# Side-chain changes in a nanobody designed against a PadR family regulator

The target is a PadR family transcriptional regulator from Mycoplasmatota, possibly a single domain of it: MNTQMKKGIVELCIMKLIQHKKSSTFEILSKMKNLEVSENTIYPILRRLYSDGFLKQEKANNEVGAPRKYYDLTDRGLEQLNLLMGEWEEFTHSVNQILKGENHE

The starting binder is a 118-residue nanobody: QVQLQESGGGLVQPGGSLRLSCAASGSVSRIKRMGWYRQVPGKERELVATISKLGTTLFADSARGRFTISRGNAKNTVYLQMNNLKPEDTAVYYCWSLVSVRPDDETWGQGTQVTVSS

Folding the sequences together gives this model.
């Protein structure tokens, strides 16, 4: 899988994880570990999702210390995730039919 | 062409329940996802809940835990079970479907009014 395709899949996974539960960067990195995705890939995606208006940041702090930032989806982000999930489901269904050798020839 | 027909809206008291139904007709084999959006006057239409052919669901935070979405056996009908309704759930509810992988292939129903009022 080339780097561009992998970034699209990683973006979808990040948005779905956040949709399920608003998450800190640390939590996202931890949940993404099985996909062997580095911080160097995840941080730019989070920054872009935030700047594009798909994510919002919340601080969970009551003190001056090192406040922890959490990401949540905006309404625009939820709409984008809904569309991306549809595209992914169609794509994976088509790939799986080819890999299973179903009667398409 | 896909056409969507909603039913089940109405007036209900706070804490009550309603079940919305949406029946799809036409080129239904092309439908990838179906679901519900709602619109309060003066605001943009917002996602409430969606479901895929495989049963994968997506909920807005306002609906999570109170609403459930399901498909009928023929998978041409989608249901929204709304429990513990609140006045802020008052809106026009639109059935929605995604046909193909492009956003431009969305189809909308005509809407059904849900009113939560004492």
């Amino acid at each position: 899988m080339n780097t561009q395709m992998k970034k699209g899949i990683v973006e979808l996974c990040i948005m779905k994880l956040i949709q399920h539960k608003k998450s800190s960067t640390f939590e996202i990195l931890s949940k993404m570990k099985n996909l062997e995705v580095s911080e160097n890939t995840i941080y730019p995606i989070l920054r872009r999702l935030y700047s594009d208006g798909f994510l919002k940041q919340e601080k969970a702090n009551n003190e001056v210390g090192a406040p922890r930032k959490y990401y949540d989806l905006t309404d625009r982000g939820l709409e984008q995730l809904n569309l991306l999930m549809g595209e992914w489901e169609e794509f994976t269904h088509s790939v799986n039919q080819i890999l299973k050798g179903e009667n398409h020839e | 062409q896909v056409q969507l027909q909603e039913s089940g809206g109405g007036l209900v008291q706070p804490g009550g329940s309603l079940r919305l139904s949406c029946a799809a007709s036409g080129s239904v084999s092309r439908i990838k996802r179906m679901g519900w959006y709602r619109q309060v006057p003066g605001k943009e239409r917002e996602l409430v809940a969606t479901i895929s052919k495989l049963g994968t669901t997506l909920f807005a935070d306002s609906a999570r835990g109170r609403f459930t979405i399901s498909r009928g056996n023929a998978k041409n009908t989608v249901y929204l079970q709304m429990n513990n309704l609140k006045p802020e759930d008052t809106a026009v509810y639109y059935c929605w479907s995604l046909v193909s992988v492009r956003p431009d292939d969305e189809t909308w129903g005509q809407g059904t009014q849900v009113t939560v009022s004492s």

Residues are numbered sequentially along each chain, without an antibody numbering scheme. All structures and binding effects described here are computed, and none is an experimental measurement.

The site is mostly helical, comprising the target's Lys16, Gln19, His20 and much of the stretch from Leu78 to His93, with Asp72 on a strand. It combines hydrophobic residues, such as Leu78, Leu81 and Met85, with polar Asn82 and the acidic Glu79, Glu87, Glu89 and Glu90. In the starting model, the binder's framework meets this surface alongside its CDR loops: Tyr37 hydrogen-bonds to Glu79, Thr50 to Asn82, and Arg64 to the backbone of Gln19.

## F59L + L98V + V101A

The binder's Phe59, in CDR2, hydrogen-bonds through its backbone to the target's Gln19. In CDR3, Leu98 rests on the target's Leu83, while Val101 has no lasting contact. Together, the changes are predicted to be roughly neutral for binding, and the starting design is retained.

Leu59 keeps the backbone bond, which needs no particular side chain. The shorter Val98 loses Leu83, but Ala101 meets the target's Glu87 and the binder's Leu47 gains contact with Glu79, so losses and gains may cancel.

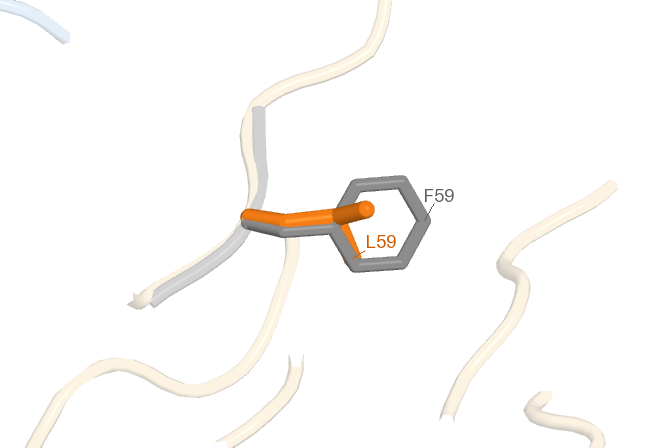
F59L, with no target residue near enough to draw; close-ups show old side chains in gray, new ones in orange and target residues in blue. Here and below, any dashes link polar atoms that lie close in one sampled model; the discussion ignores those that don't recur across predictions.

## S52H

The binder's Ser52, in CDR2, hydrogen-bonds to the target's Glu89. Histidine here leaves the predicted hold looser than that of the best design so far. The model cannot place the variant reliably; although histidine can donate a hydrogen bond, its ring may need more room than is available.

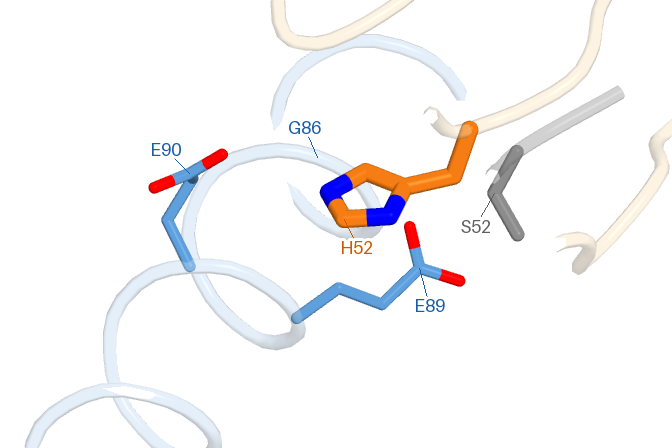
S52H beside the target's Gly86, Glu89 and Glu90.

## L58Y

The binder's Leu58, also in CDR2, nestles among the target's Gln19, Leu78, Leu81, Asn82 and Met85. With tyrosine, computed affinity goes down, and no dependable pose emerges. A long, flat ring ending in a hydroxyl plausibly fits this largely hydrophobic patch poorly.

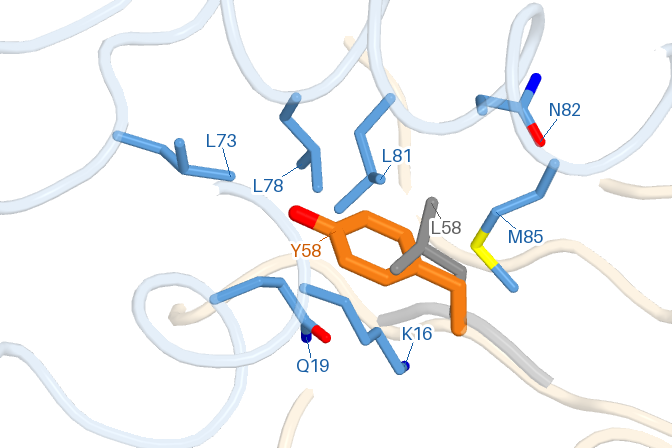
L58Y laid onto the earlier design's pose, near the target's Gln19, Leu78, Leu81 and Met85.

## R33L + S52D + V101L

The binder's Arg33, in CDR1, forms a salt bridge with the target's Glu89, hydrogen-bonds to Asn82 and lies against Gly86. Ser52 also bonds to Glu89, whereas Val101 has no stable partner. For this variant, predicted affinity declines.

Its placement is uncertain. Removing a positive charge and adding a negative one beside Glu89 is a likely cause, but the changes cannot be judged separately.

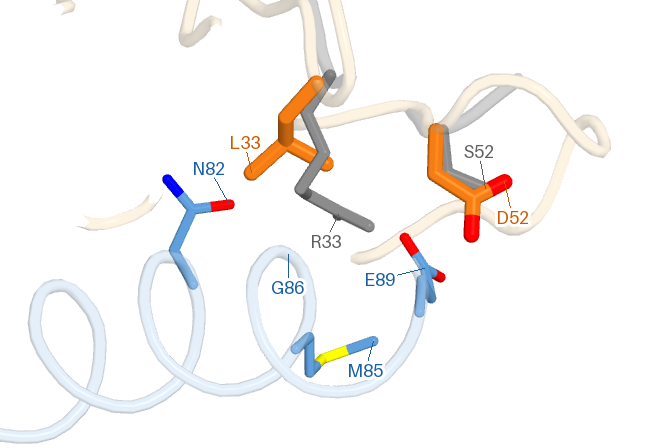
R33L + S52D laid onto the earlier design's pose, near the target's Asn82, Met85, Gly86 and Glu89.

## S52I + T57S + L58V

These changes all fall in CDR2, where Ser52 bonds to the target's Glu89, Thr57 grazes Lys16, and Leu58 occupies the patch around Leu81. The combination counts as a predicted loss, and the model settles on no clear arrangement. Isoleucine adds bulk without a hydroxyl and valine shortens the reach into the patch; either could contribute.

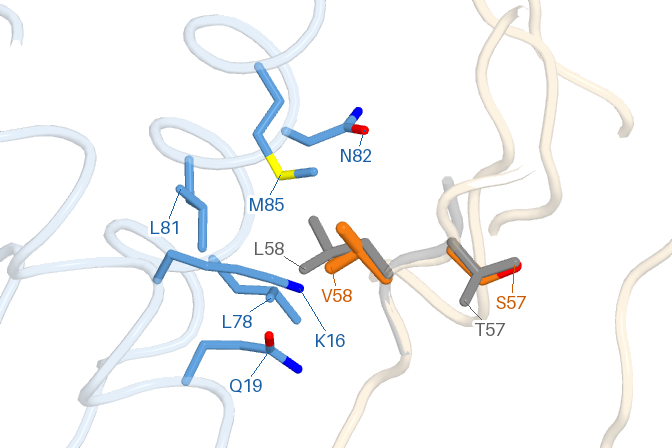
L58V + T57S laid onto the earlier design's pose, near the target's Lys16, Gln19, Leu78 and Leu81.

## S52T

Threonine retains the hydroxyl group that the binder's Ser52 offers to the target's Glu89 and adds a methyl group. The change loosens the modelled hold and leaves the pose unresolved. Since a hydrogen bond remains chemically possible, the extra bulk near the backbone is the likelier difficulty.

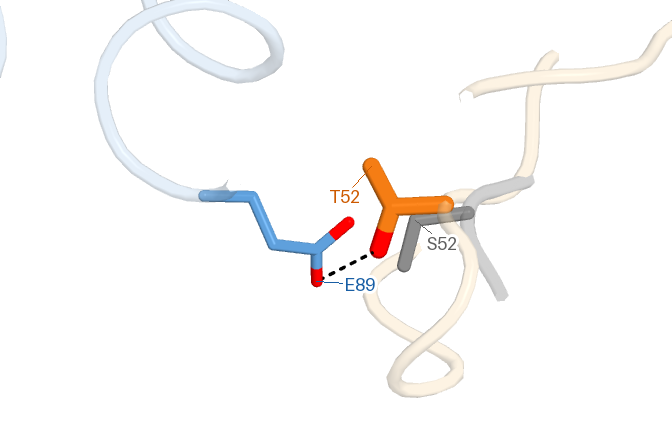
S52T beside the target's Glu89.

## R33L + S52K + P103M

This variant replaces Arg33 and Ser52, both partners of the target's Glu89, along with Pro103, a CDR3 residue without sustained target contact. Predicted affinity falls, and no trustworthy complex is obtained. Lysine might in principle replace the lost charge, but at position 52 it does not rescue this combination.

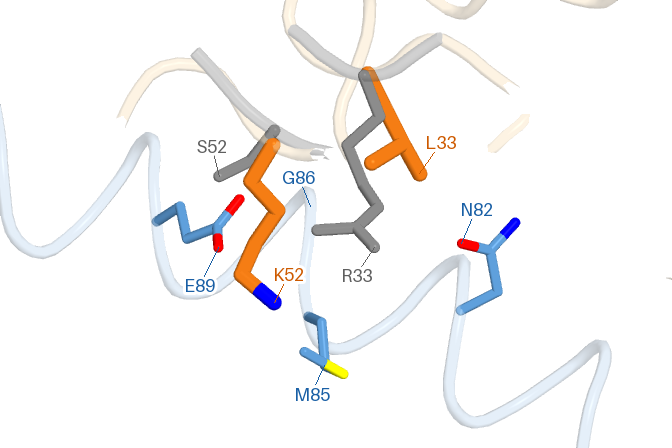
R33L + S52K laid onto the earlier design's pose, near the target's Asn82, Met85, Gly86 and Glu89.

## S52V

Valine exchanges the hydroxyl that the binder's Ser52 presents to the target's Glu89 for a branched hydrocarbon. For the S52V variant, computed affinity declines, with no reliable binding geometry. Valine is shaped much like threonine, and their shared outcome points toward crowding.

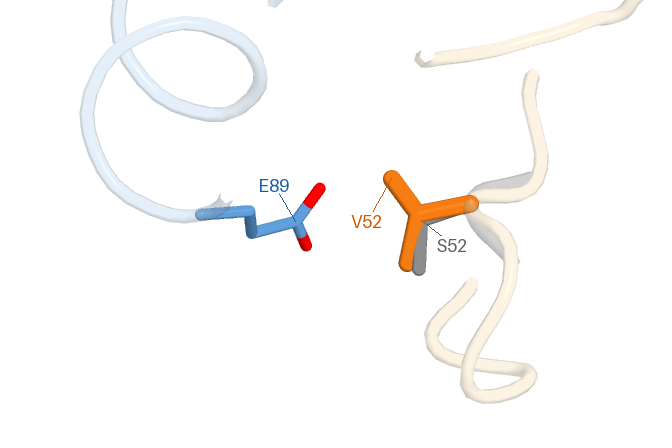
S52V laid onto the earlier design's pose, beside the target's Glu89.

## S52L

Leucine also replaces the serine bonded to the target's Glu89, but it branches farther from the backbone than valine does. It is predicted to be a loss for binding, and its position on the target is again uncertain. Moving the branch outward does not appear to make added volume acceptable.

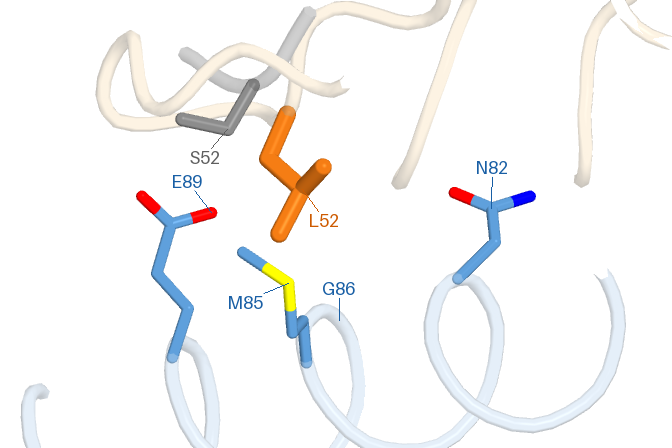
S52L near the target's Asn82, Met85, Gly86 and Glu89.

## L58N

Asparagine resembles the binder's Leu58 in outline but offers a polar amide to the target's Leu78, Leu81 and Met85. It leaves the predicted hold looser, without a well-defined pose. Burying an amide against hydrocarbon would cost it its hydrogen bonds to water, which may explain the result.

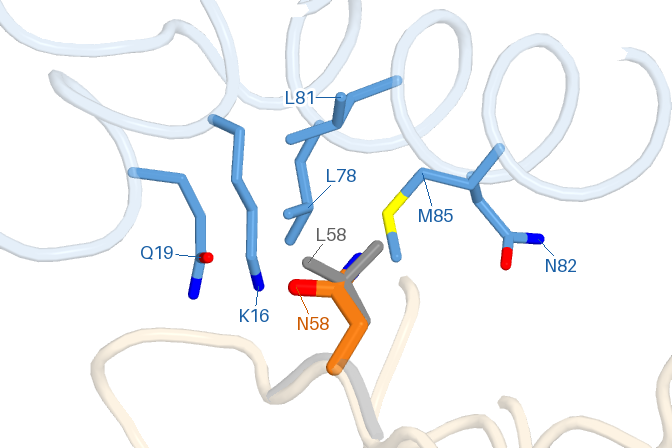
L58N laid onto the earlier design's pose, near the target's Gln19, Leu78, Leu81 and Met85.

## R33W + V99L + V101P

The binder's Arg33 engages the target's Asn82, Gly86 and Glu89, while Val99 and Val101 in CDR3 make no persistent contact. Modelled affinity drops, and the variant cannot be positioned with confidence. Tryptophan cannot form the salt bridge, making it the natural suspect, although Arg33 is not changed alone here.

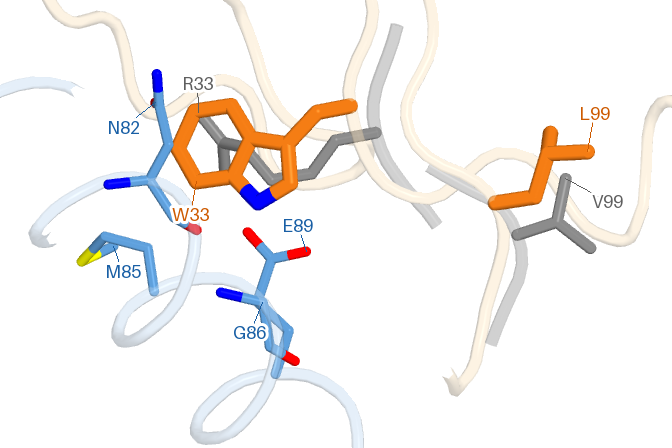
R33W + V99L near the target's Asn82, Met85, Gly86 and Glu89.

## S100D

The binder's Ser100, in CDR3, only brushes the target's Glu90. For the S100D variant, predicted affinity holds about steady, and the change is not kept. Asp100 brings a negative charge close to Glu90, but water may screen the repulsion at this peripheral position.

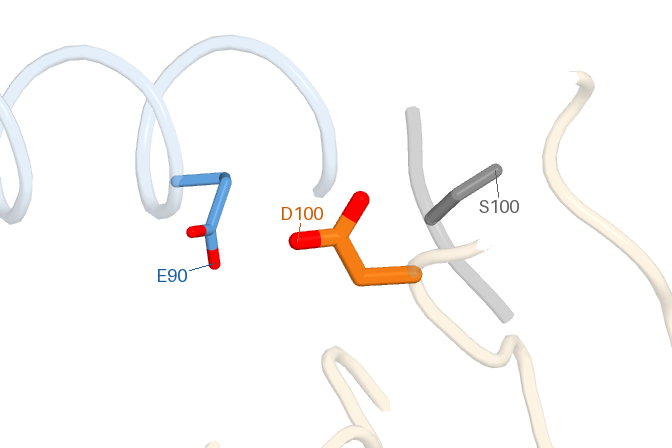
S100D beside the target's Glu90.

## L58M

Methionine substitutes a flexible, unbranched hydrophobic chain for the binder's Leu58, which sits among the target's Leu78, Leu81 and Met85. The change registers as a predicted loss and yields no convincing pose. Taken with tyrosine and asparagine, it suggests that the patch selects for leucine's shape as well as its hydrophobicity.

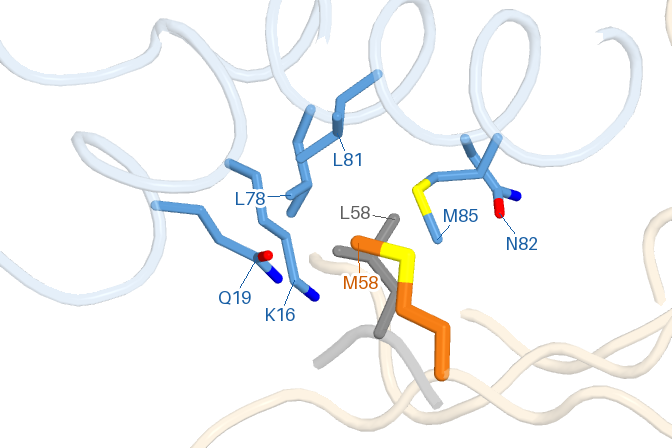
L58M near the target's Gln19, Leu78, Leu81 and Met85.

## D104G

The binder's Asp104 lies in CDR3 and has no regular contact with the target. Glycine leaves the predicted hold tighter, and this variant becomes the best design so far.

Gly104 makes no lasting contact either, so the contacts do not explain the gain. Less negative charge near an acidic surface, or greater freedom in the loop, could be responsible.

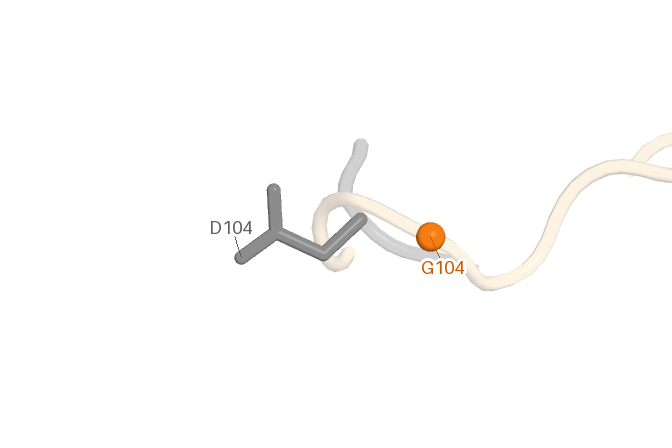
D104G, with no target residue near enough to draw.

## T56L

In the design now carrying D104G, Thr56 of CDR2 only skims the target's Met85 and Glu89. With leucine, computed affinity is essentially flat, and threonine is retained. Leu56 touches the same residues just as lightly, so its larger hydrophobic surface apparently goes unused.

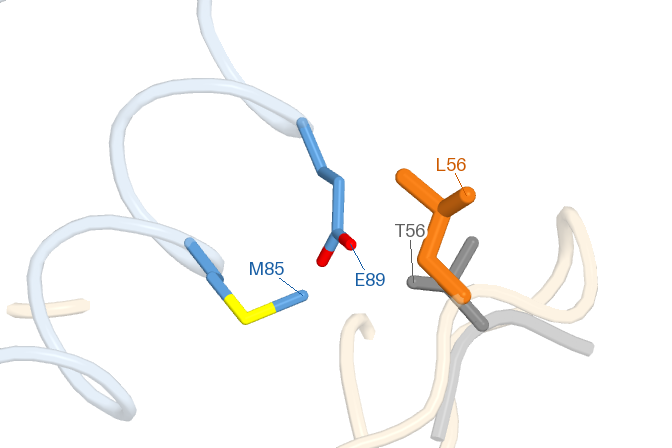
T56L beside the target's Met85 and Glu89.

## S52G

In the best design so far, the binder's Ser52 makes only glancing contact with the target's Glu89, and glycine removes its side chain altogether. For the S52G variant, predicted affinity improves greatly, and the change is carried forward with D104G.

Gly52 itself still scarcely meets Glu89; the new contacts come from its neighbors. The binder's Lys53 forms a salt bridge with Glu90, and Leu54 lies against Glu89 and hydrogen-bonds to it through the backbone. Glycine probably lets CDR2 settle closer to the helix, through its small size or its backbone freedom. This would fit the poorer predictions for every variant with a larger residue here.

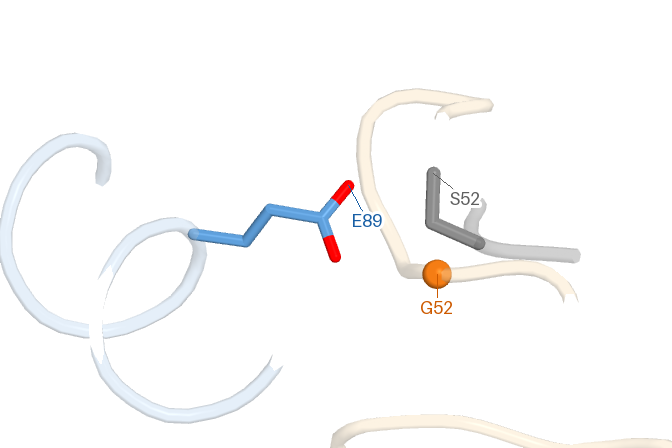
S52G beside the target's Glu89.

## K53Y + T57H + F59I

The binder's Lys53 now pairs with the target's Glu90, while Thr57 and Phe59 make backbone hydrogen bonds to Lys16 and Gln19, respectively. The set is predicted to be about neutral and is not adopted.

His57 and Ile59 preserve those backbone bonds. Tyr53 gives up the salt bridge but rests on the target's Glu89 and His93, hydrogen-bonding to the latter's backbone. The binder's Lys32, Arg33 and Leu47 gain packing against His93, Glu89 and Glu79, respectively. However, Leu54 loses its contacts with Glu89 and Thr56 its backbone bond to that residue, so the exchange appears roughly even.

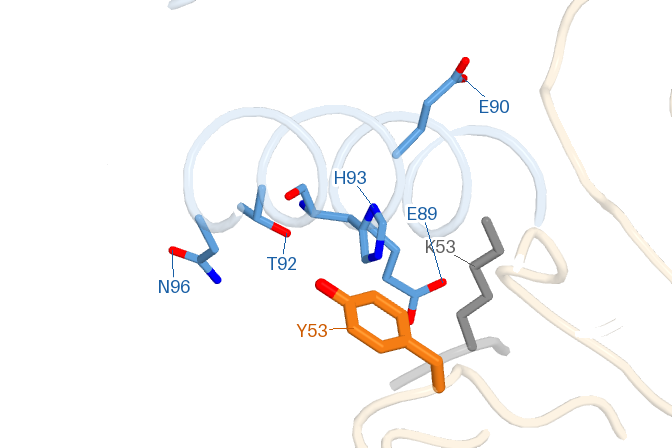
K53Y near the target's Glu89, Glu90, Thr92 and His93.

## K32N + T56L + V101P

In the best design so far, Lys32 of CDR1 lies against the target's Glu90, Thr56 packs against and hydrogen-bonds to Glu89, and Val101 touches Glu87. Together, the changes tighten the predicted hold, and all are kept.

Asn32 hydrogen-bonds to Glu90 and to the backbone of Gly86, against which it also packs. Leu56 gives up threonine's side-chain hydrogen bond but keeps the backbone one and covers both Met85 and Glu89. Pro101 rests on Gly86 and Glu87, and the binder's Leu54 now reaches Thr92.

No single change can be credited. T56L was neutral earlier and may be more useful once Gly52 is present. V101P appeared in a poorer variant that also lacked Arg33, which illustrates how little a combination reveals about its individual members.

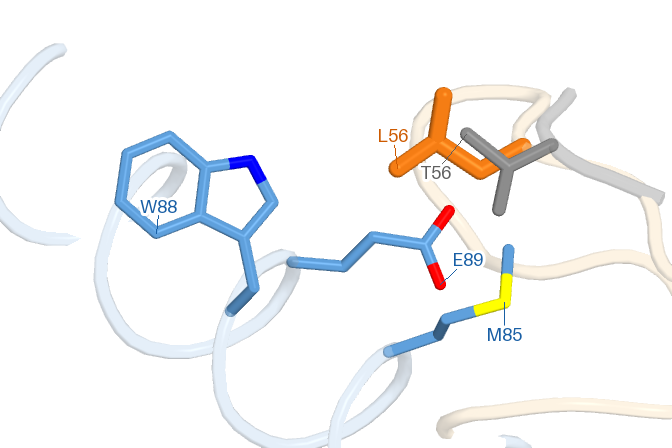
T56L near the target's Met85, Trp88 and Glu89.

## What the predictions favor

The best design overall carries K32N + S52G + T56L + V101P + D104G: QVQLQESGGGLVQPGGSLRLSCAASGSVSRINRMGWYRQVPGKERELVATIGKLGLTLFADSARGRFTISRGNAKNTVYLQMNNLKPEDTAVYYCWSLVSPRPGDETWGQGTQVTVSS

It is predicted to bind far better than the starting design, and its interface is modelled with confidence.

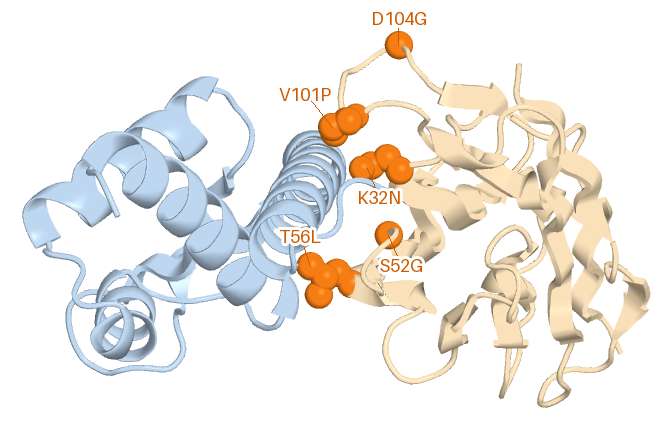
The final complex, with the target in pale blue, the binder in pale orange and the side chains that differ from the start as orange spheres.

The predictions favor a binder that lies close along the target's helix from Leu78 to His93. Leucine at binder position 58 suits the hydrophobic patch, and glycine at 52 appears to let the backbone at 54 and 56 reach Glu89, with leucines at both positions supplying packing. Arg33 and Lys53 provide positive partners for Glu89 and Glu90, although the Lys53 salt bridge can be traded for other contacts.

Asn32 and Pro101 fit around the target's Gly86, with support only as part of a combination, and glycine is preferred to aspartate at 104. The binder's Tyr37, Leu47, Thr50 and Arg64 keep their contacts but remain untested. Positions 57 and 59 bind through the backbone and tolerate some side-chain variation.

The predictions argue against added bulk at position 52 and against larger, polar or unbranched replacements for Leu58. Less certainly, because it is only ever changed alongside other residues, they also argue against giving up Arg33.